# Fitting a nanobody to a proline-rich patch on an AMP-binding enzyme

A surface of short helices, prolines and acidic side chains poses a mixed chemical problem: a binder must cover small nonpolar patches without stranding the carboxylates and backbone groups between them. Such a site lies near the end of the target chain, from a Microbispora AMP-binding enzyme.

Target sequence: MRGQPGGAGSPGPCGGSRFPEIADSLVIDTGQLGREGRLLLFVTLAEGAELSGELVSRLRTALRTELSPRHVPDEIHVVPGIPRTLSGKKLEVPVRKILLGTPVEKAANPDAMANPEVLAHFTPQQ

Starting nanobody: QVQLVESGGGLVQAGGSLRLSCAASGSISSFFMVGWYRQAPGKQRELVAAIFSSGKINYADSVKGRFTLSRDNAKNTVYLQMNSLKPEDTAVYYCNVLTSRNYWGQGTQVTVSS

Predicted complex (target, then binder):
């Protein structure tokens, strides 16, 4: 499941009934010009679901075969929610900035978000 | 560096009240968010209540009207007043302060018996 162009707005092999365990997702590529990065997949789980080894294997296989090996995430993280605007759009650029070290208060405005509290799960713990 | 120390957890009967406190070792003069999360066994950590730098306050739907978040800036402390407690509120409660850095407390257990 790739959330960059293939997030909720561009359905990939991780969407719909194929992965009922996944309620929401966000893909972030931390690569910078001249620097190799990591492809990170953040998922929220449906009630009662777990990120099992079986689910991880299914996700990776689907992404590899239906898209490409480049779409297979280096890391998969379970989070309680995906940051979104009041209109429901995913905060891809702000989350990428936060993961790369931009202070959260410079990357996001809580008044413009539906769920600003979830950013606590995208900022490295001290 | 900021350290967070939660207190006020314990065992309480359903319908009772508890007040959680989170004392910060350093000044929380600049923050994005300050608040409380909780985690019940086998579940993901979920928001309980948070206040943002803008003054916006968010409560989980399950606690609205029963829980109140407040701050005492002079004491560098955040409080969660929990009234009308239910067994479903049983969890470890974590203080969270998000500035340019993300600080979490060690957690305090709240157990609500029927």

Every structure and every effect on binding described here is computed, not measured. Each trial makes swaps in the working design, the best so far, and is compared with it. Numbering runs sequentially along each chain, not by an antibody scheme, and residues belong to the nanobody unless marked as the target's.

## The aromatic contacts and the CDR3 edge

Trial 1 puts arginine in place of Phe32 and tyrosine in place of Phe52, and is expected to reduce affinity sharply. Originally, Phe32 lies against target Val104, Glu105, Ala108, Pro110, Pro116 and Leu119, while Phe52 covers the same prolines and target Glu117. The variant cannot be placed reliably. A charge probably suits this largely nonpolar patch poorly, although either swap could contribute.

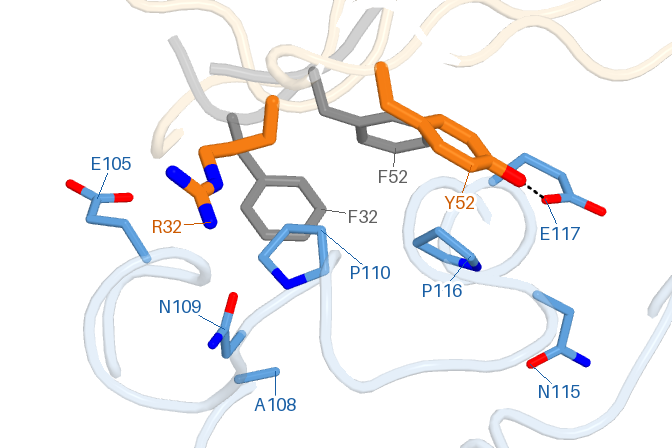
Arg32 and Tyr52 near target Glu105, Pro110, Pro116 and Glu117, with old side chains gray, new ones orange and target residues blue. Dashes in these pictures mark polar contacts in a single prediction; some don't hold up in repeat predictions, and the text doesn't count them.

Trial 2, with tryptophan in place of Ser100 and arginine in place of Tyr103, is predicted to be neutral. The new residues touch target Pro103 and Gln126, respectively, just as the old ones do, so the large indole finds no extra partner. Neither swap is kept.

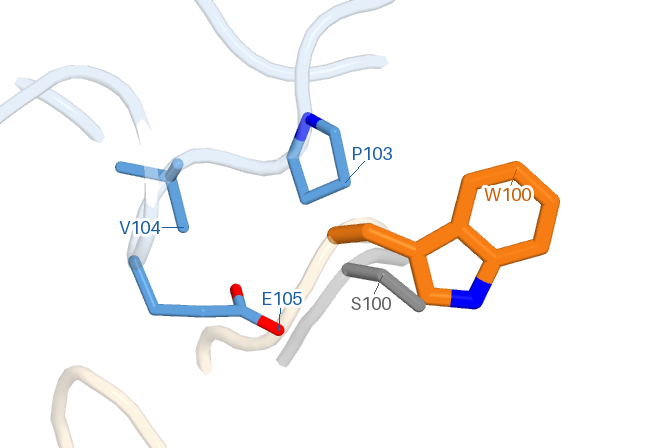
Trp100 beside target Pro103, Val104 and Glu105.

With isoleucine in place of Phe52 and aspartate in place of Asn102, trial 3 scores far below the working design. Asn102 forms hydrogen bonds with the backbone of target Ala120 and Thr123, and aspartate lacks its side-chain donor. Isoleucine also removes a flat ring from the target prolines. Without a dependable pose, either explanation remains an inference.

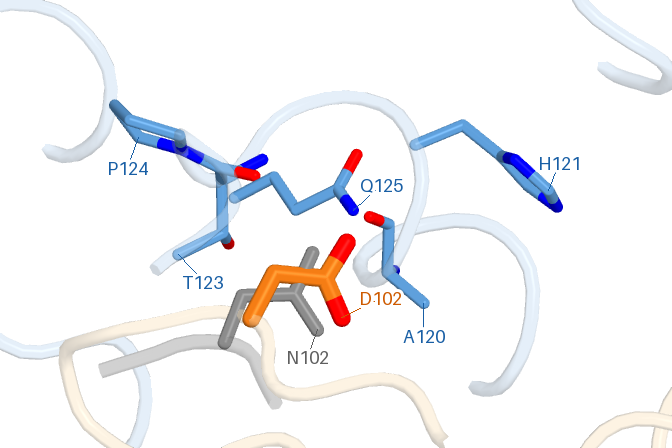
Asp102, overlaid on the earlier pose, near target Ala120 and Thr123.

Trial 4 carries glutamate in place of Lys56 and methionine in place of Leu98, and is much less likely to bind, by the model. Lys56 donates hydrogen bonds to the backbone of target Pro110 and Met113, while Leu98 nestles among target Val104, Leu119, Ala120 and Thr123. No convincing complex emerges, perhaps because glutamate cannot donate those bonds or methionine fits differently.

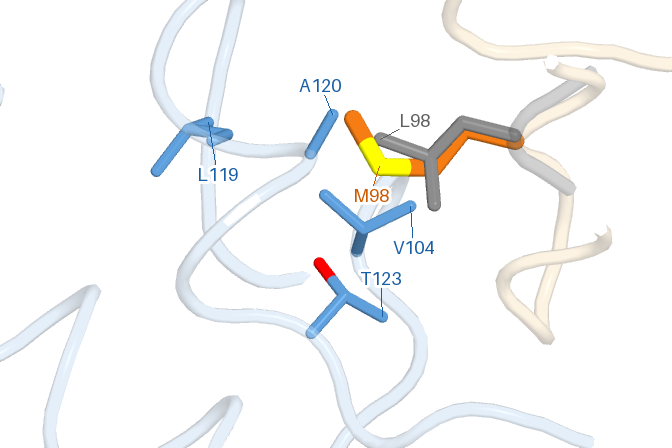
Met98 with target Val104, Leu119, Ala120 and Thr123.

In trial 5, glutamine in place of Met33 and proline in place of Asn102 leave the modelled interaction about the same. Met33 rests on target Glu117, which glutamine only grazes. Proline gives up the asparagine's hydrogen bonds but sits against target Ala120, suggesting that those bonds are dispensable. The working design stands.

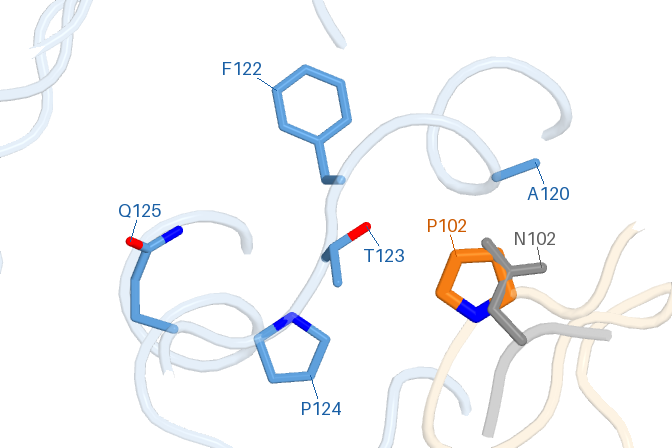
Pro102 near target Ala120, Thr123 and Gln125.

Trial 6 sets tyrosine in place of Phe52 and alanine in place of Arg101, and is predicted to be deleterious. Tyrosine keeps the proline contacts and gains a hydrogen bond to target Glu117, but Asn58 loses its own bond to that glutamate, and Lys56 its bond to target Met113. Alanine still touches target Gln126. The added hydroxyl may disturb its polar neighbours.

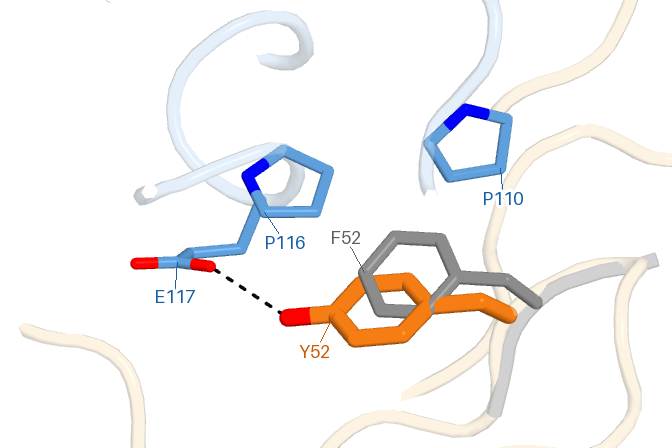
Tyr52 against target Pro110, Pro116 and Glu117.

## The base of CDR3 and the acidic flank

Glycine in place of Leu98 and phenylalanine in place of Tyr103 make the modelled interaction far weaker in trial 7. The variant has no trustworthy placement. Phenylalanine retains a ring where tyrosine meets target Gln126, whereas glycine removes the whole leucine side chain, making lost nonpolar packing the likelier cause.

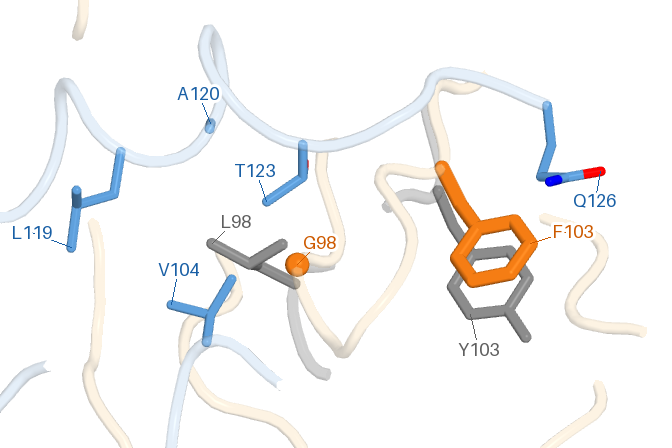
Gly98 and Phe103 with target Val104, Leu119, Thr123 and Gln126.

Trial 8, with phenylalanine in place of Thr99 and arginine in place of Tyr103, scores below the working design. Threonine only brushes the target, while the new ring reaches target Ile98, Val104 and Thr123. However, the nanobody shifts, positions 101 and 103 lose their hold on target Gln126, and Tyr37 loses its hydrogen bond to the backbone of target Glu117. New packing apparently comes at the expense of old.

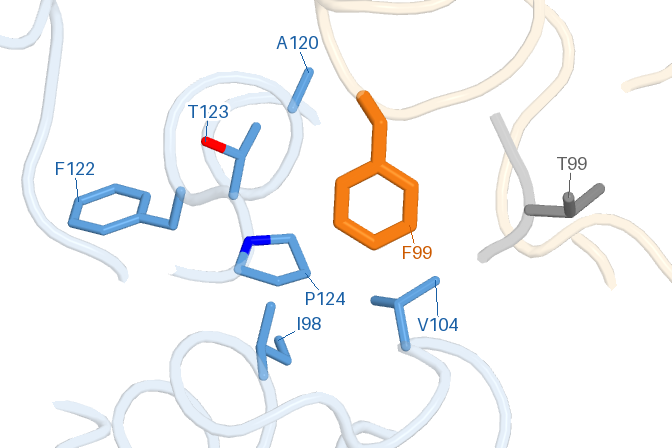
Phe99 near target Ile98, Val104 and Thr123, with the old binder overlaid on the new pose.

Trial 9 introduces aspartate in place of Asn58 and arginine in place of Asn102, and is expected to reduce affinity. Where Asn58 forms a hydrogen bond with target Glu117, aspartate brings a like charge close, a plausible source of repulsion. Arg102 still bonds to the backbone of target Ala120.

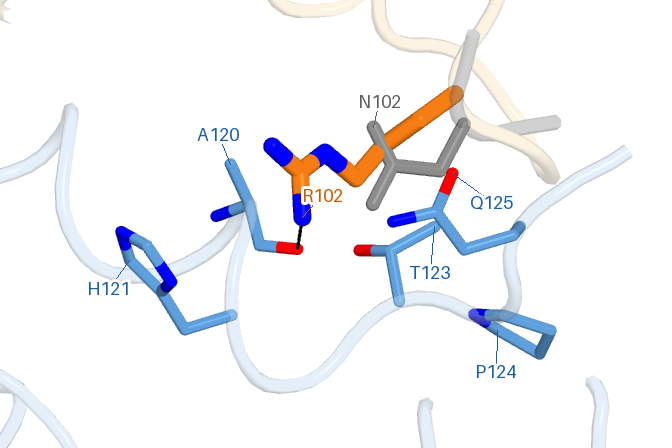
Arg102 beside target Ala120, Thr123 and Pro124.

For trial 10, valine in place of Leu98 and aspartate in place of Asn102 are predicted to be strongly deleterious. No reliable bound arrangement appears. Valine may be too short to reach target Val104 and Leu119, and aspartate may sit badly beside backbone carbonyls, but the effects cannot be separated.

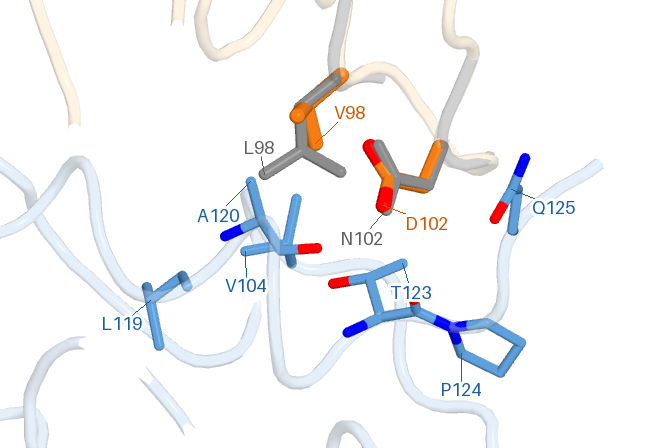
Val98 and Asp102, overlaid on the earlier pose, near target Val104, Leu119, Ala120 and Thr123.

Trial 11 combines lysine in place of Met33 with leucine in place of Asn102, and scores far below the working design. Lysine might seem a natural partner for target Glu117, which Met33 touches, while leucine gives up the asparagine's side-chain hydrogen bonding. With no credible pose, contacts cannot show which swap matters.

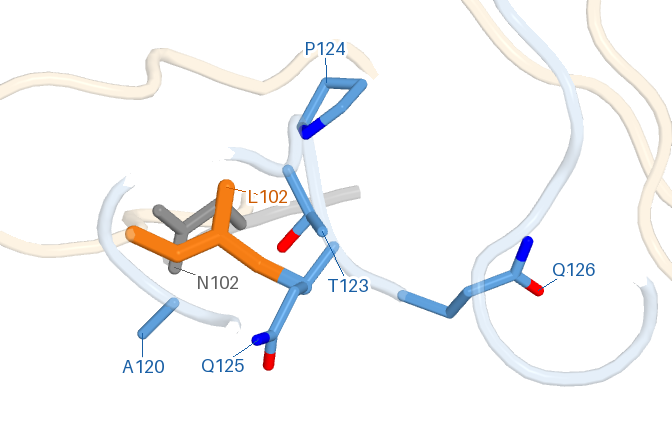
Leu102 with target Ala120, Thr123 and Gln125.

The modelled interaction gets weaker in trial 12, with isoleucine in place of Leu98 and histidine in place of Asn102. Isoleucine keeps target Ala120 and Thr123 but loses target Val104 and Leu119, while histidine preserves a bond to the backbone of target Ala120. Since leucine and isoleucine are isomers, shape seems to matter here as well as hydrophobicity.

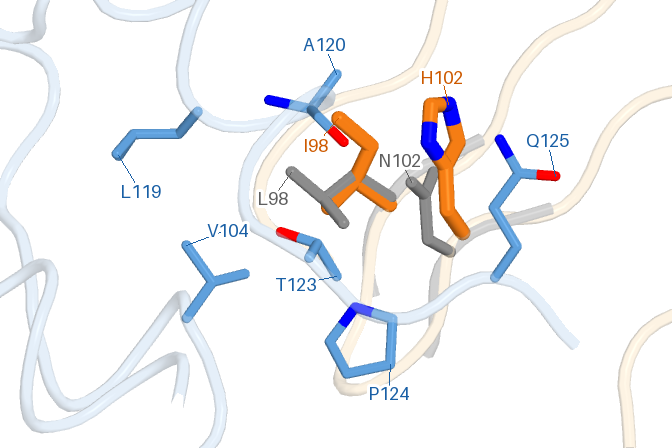
Ile98 and His102 near target Val104, Leu119, Ala120 and Gln125.

Proline in place of Met33 and arginine in place of Phe52 leave trial 13 much less likely to bind, by the model. Both original residues lean on target Glu117, and the variant finds no secure position. Proline could distort the backbone beside Phe32, and arginine may cover the target prolines poorly.

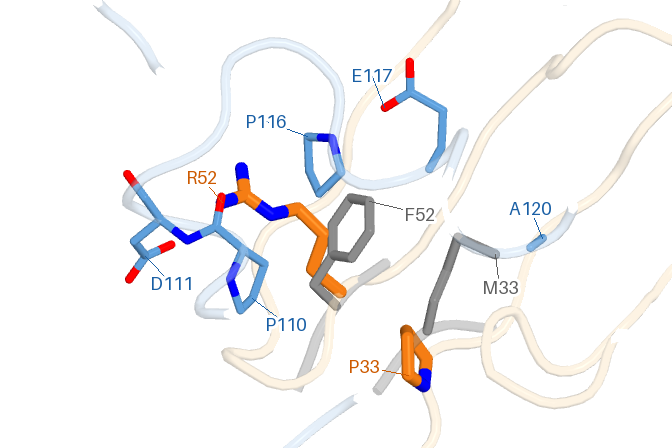
Pro33 and Arg52, overlaid on the earlier pose, near target Pro110, Pro116 and Glu117.

Trial 14 uses tyrosine in place of Phe52 and tryptophan in place of Leu98, and is expected to reduce affinity greatly. Its binding geometry is uncertain. Tyr52 permits a defined complex in trial 6, so suspicion falls on the indole, which may overfill the space between target Val104 and Ala120.

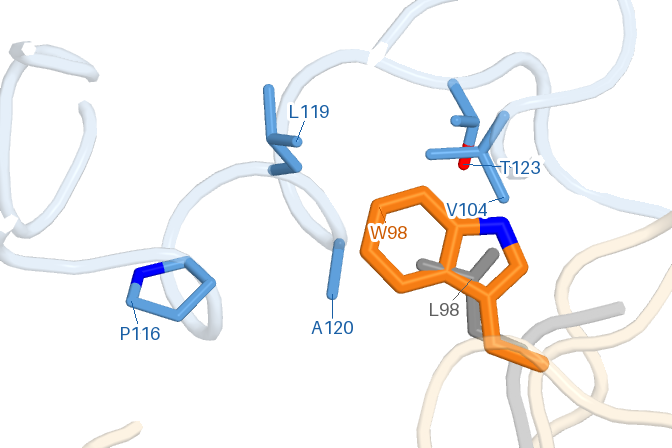
Trp98 among target Val104, Leu119, Ala120 and Thr123.

## The loops along the target backbone

Trial 15, with tyrosine in place of Ser100 and lysine in place of Arg101, scores about level with the working design, which is still the starting nanobody. Contacts with target Pro103 and Gln126 persist, again suggesting a tolerant edge. The swaps are not retained.

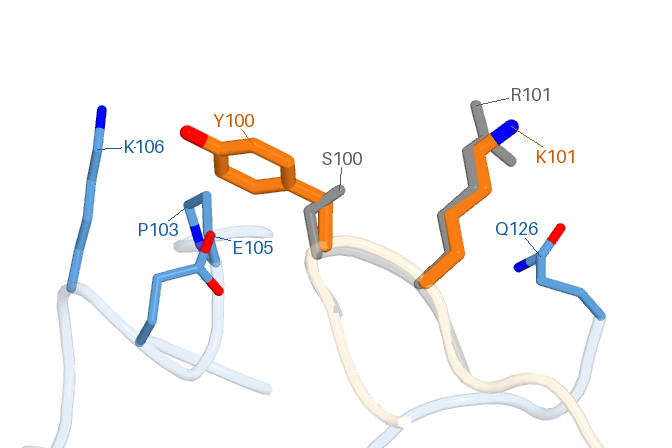
Tyr100 and Lys101 near target Pro103 and Gln126.

In trial 16, tyrosine in place of Phe32 and aspartate in place of Asn96 are predicted to be neutral. The ring keeps most of its packing and adds a hydrogen bond to the backbone of target Pro116, while position 96 loses a faint contact with target Ala120. Bonds lost by Tyr37 and Lys56 may offset the gain, and neither swap is carried forward.

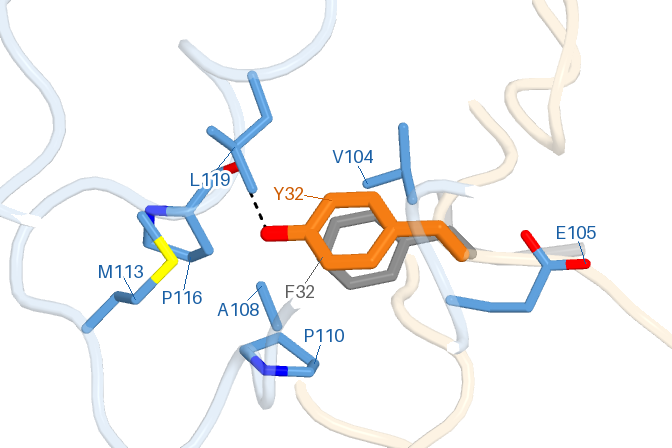
Tyr32 among target Val104, Pro110, Pro116 and Leu119.

Trial 17 puts arginine in place of Lys56 and leucine in place of Asn102, and is expected to enhance affinity. Arginine keeps lysine's bonds to the backbone of target Pro110 and Met113, adds one to that of target Ala114, and lies against target Pro116. Its broad guanidinium group probably suits this cluster of carbonyls. Leucine trades side-chain hydrogen bonds for packing against target Ala120 and Gln125. Neither swap can claim sole credit, though leucine's presence here points to Lys33 as the likelier problem in trial 11. Both enter the working design.

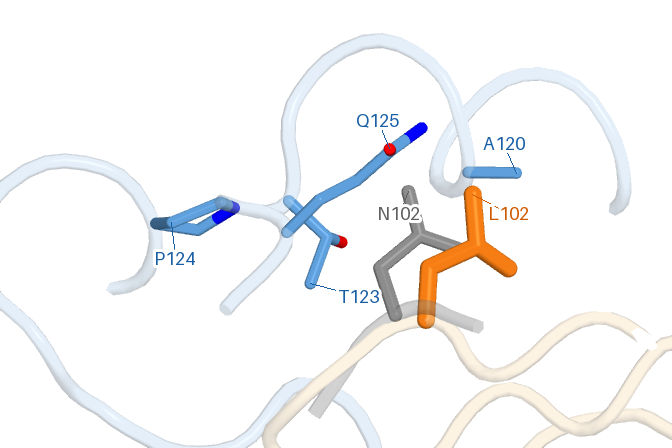
Leu102 beside target Ala120, Thr123, Pro124 and Gln125.

With tyrosine in place of Phe31 and serine in place of Thr99, the modelled interaction gets stronger in trial 18. Phe31 only grazes target Glu105, and tyrosine makes no lasting contact. Serine, like threonine, skims target Val104, Glu105 and Thr123, while Ser30 loses a hydrogen bond to target Glu105. These contacts do not explain the gain. Both swaps are kept.

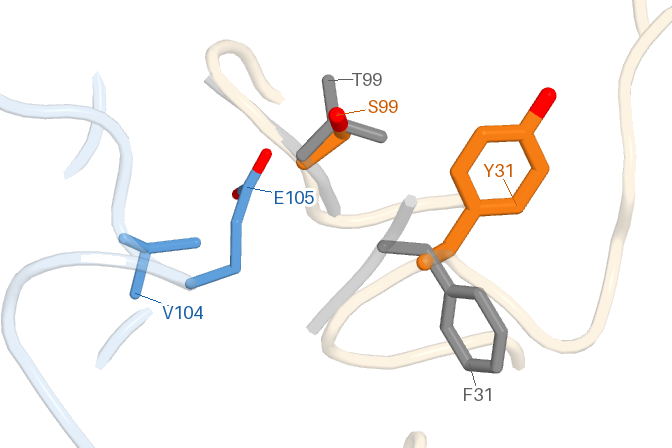
Tyr31 and Ser99 near target Val104 and Glu105.

## The whole interface

The best design carries Tyr31, Arg56, Ser99 and Leu102. It scores far above the starting nanobody, although its interface is predicted with only moderate confidence.

Final sequence: QVQLVESGGGLVQAGGSLRLSCAASGSISSYFMVGWYRQAPGKQRELVAAIFSSGRINYADSVKGRFTLSRDNAKNTVYLQMNSLKPEDTAVYYCNVLSSRLYWGQGTQVTVSS

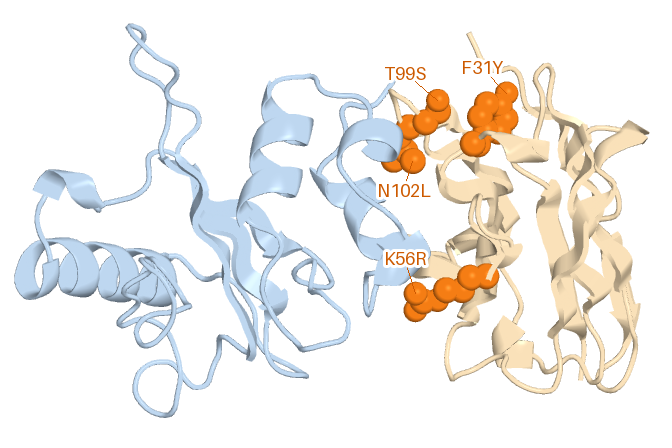
The final complex, with the target pale blue, the nanobody pale orange and side chains that differ from the start as orange spheres.

The predictions favor a nonpolar centre: an aromatic ring at 32 and phenylalanine at 52 over target Pro110 and Pro116, with leucine at 98 between target Val104, Leu119, Ala120 and Thr123. Around it, they favor arginine at 56 facing the target backbone, together with leucine at 102, and uncharged partners for the acids: Ser54 for target Asp111, and Met33 and Asn58 for target Glu117. Positions 100, 101 and 103 appear more forgiving.

Because the swaps come in pairs, individual liabilities remain inferences. With that caution, the predictions disfavor reshaping Leu98, placing positive charges at 32, 33 or 52, and placing carboxylates at 56, 58 or 102, where they would face the target's backbone carbonyls or its own negative charge.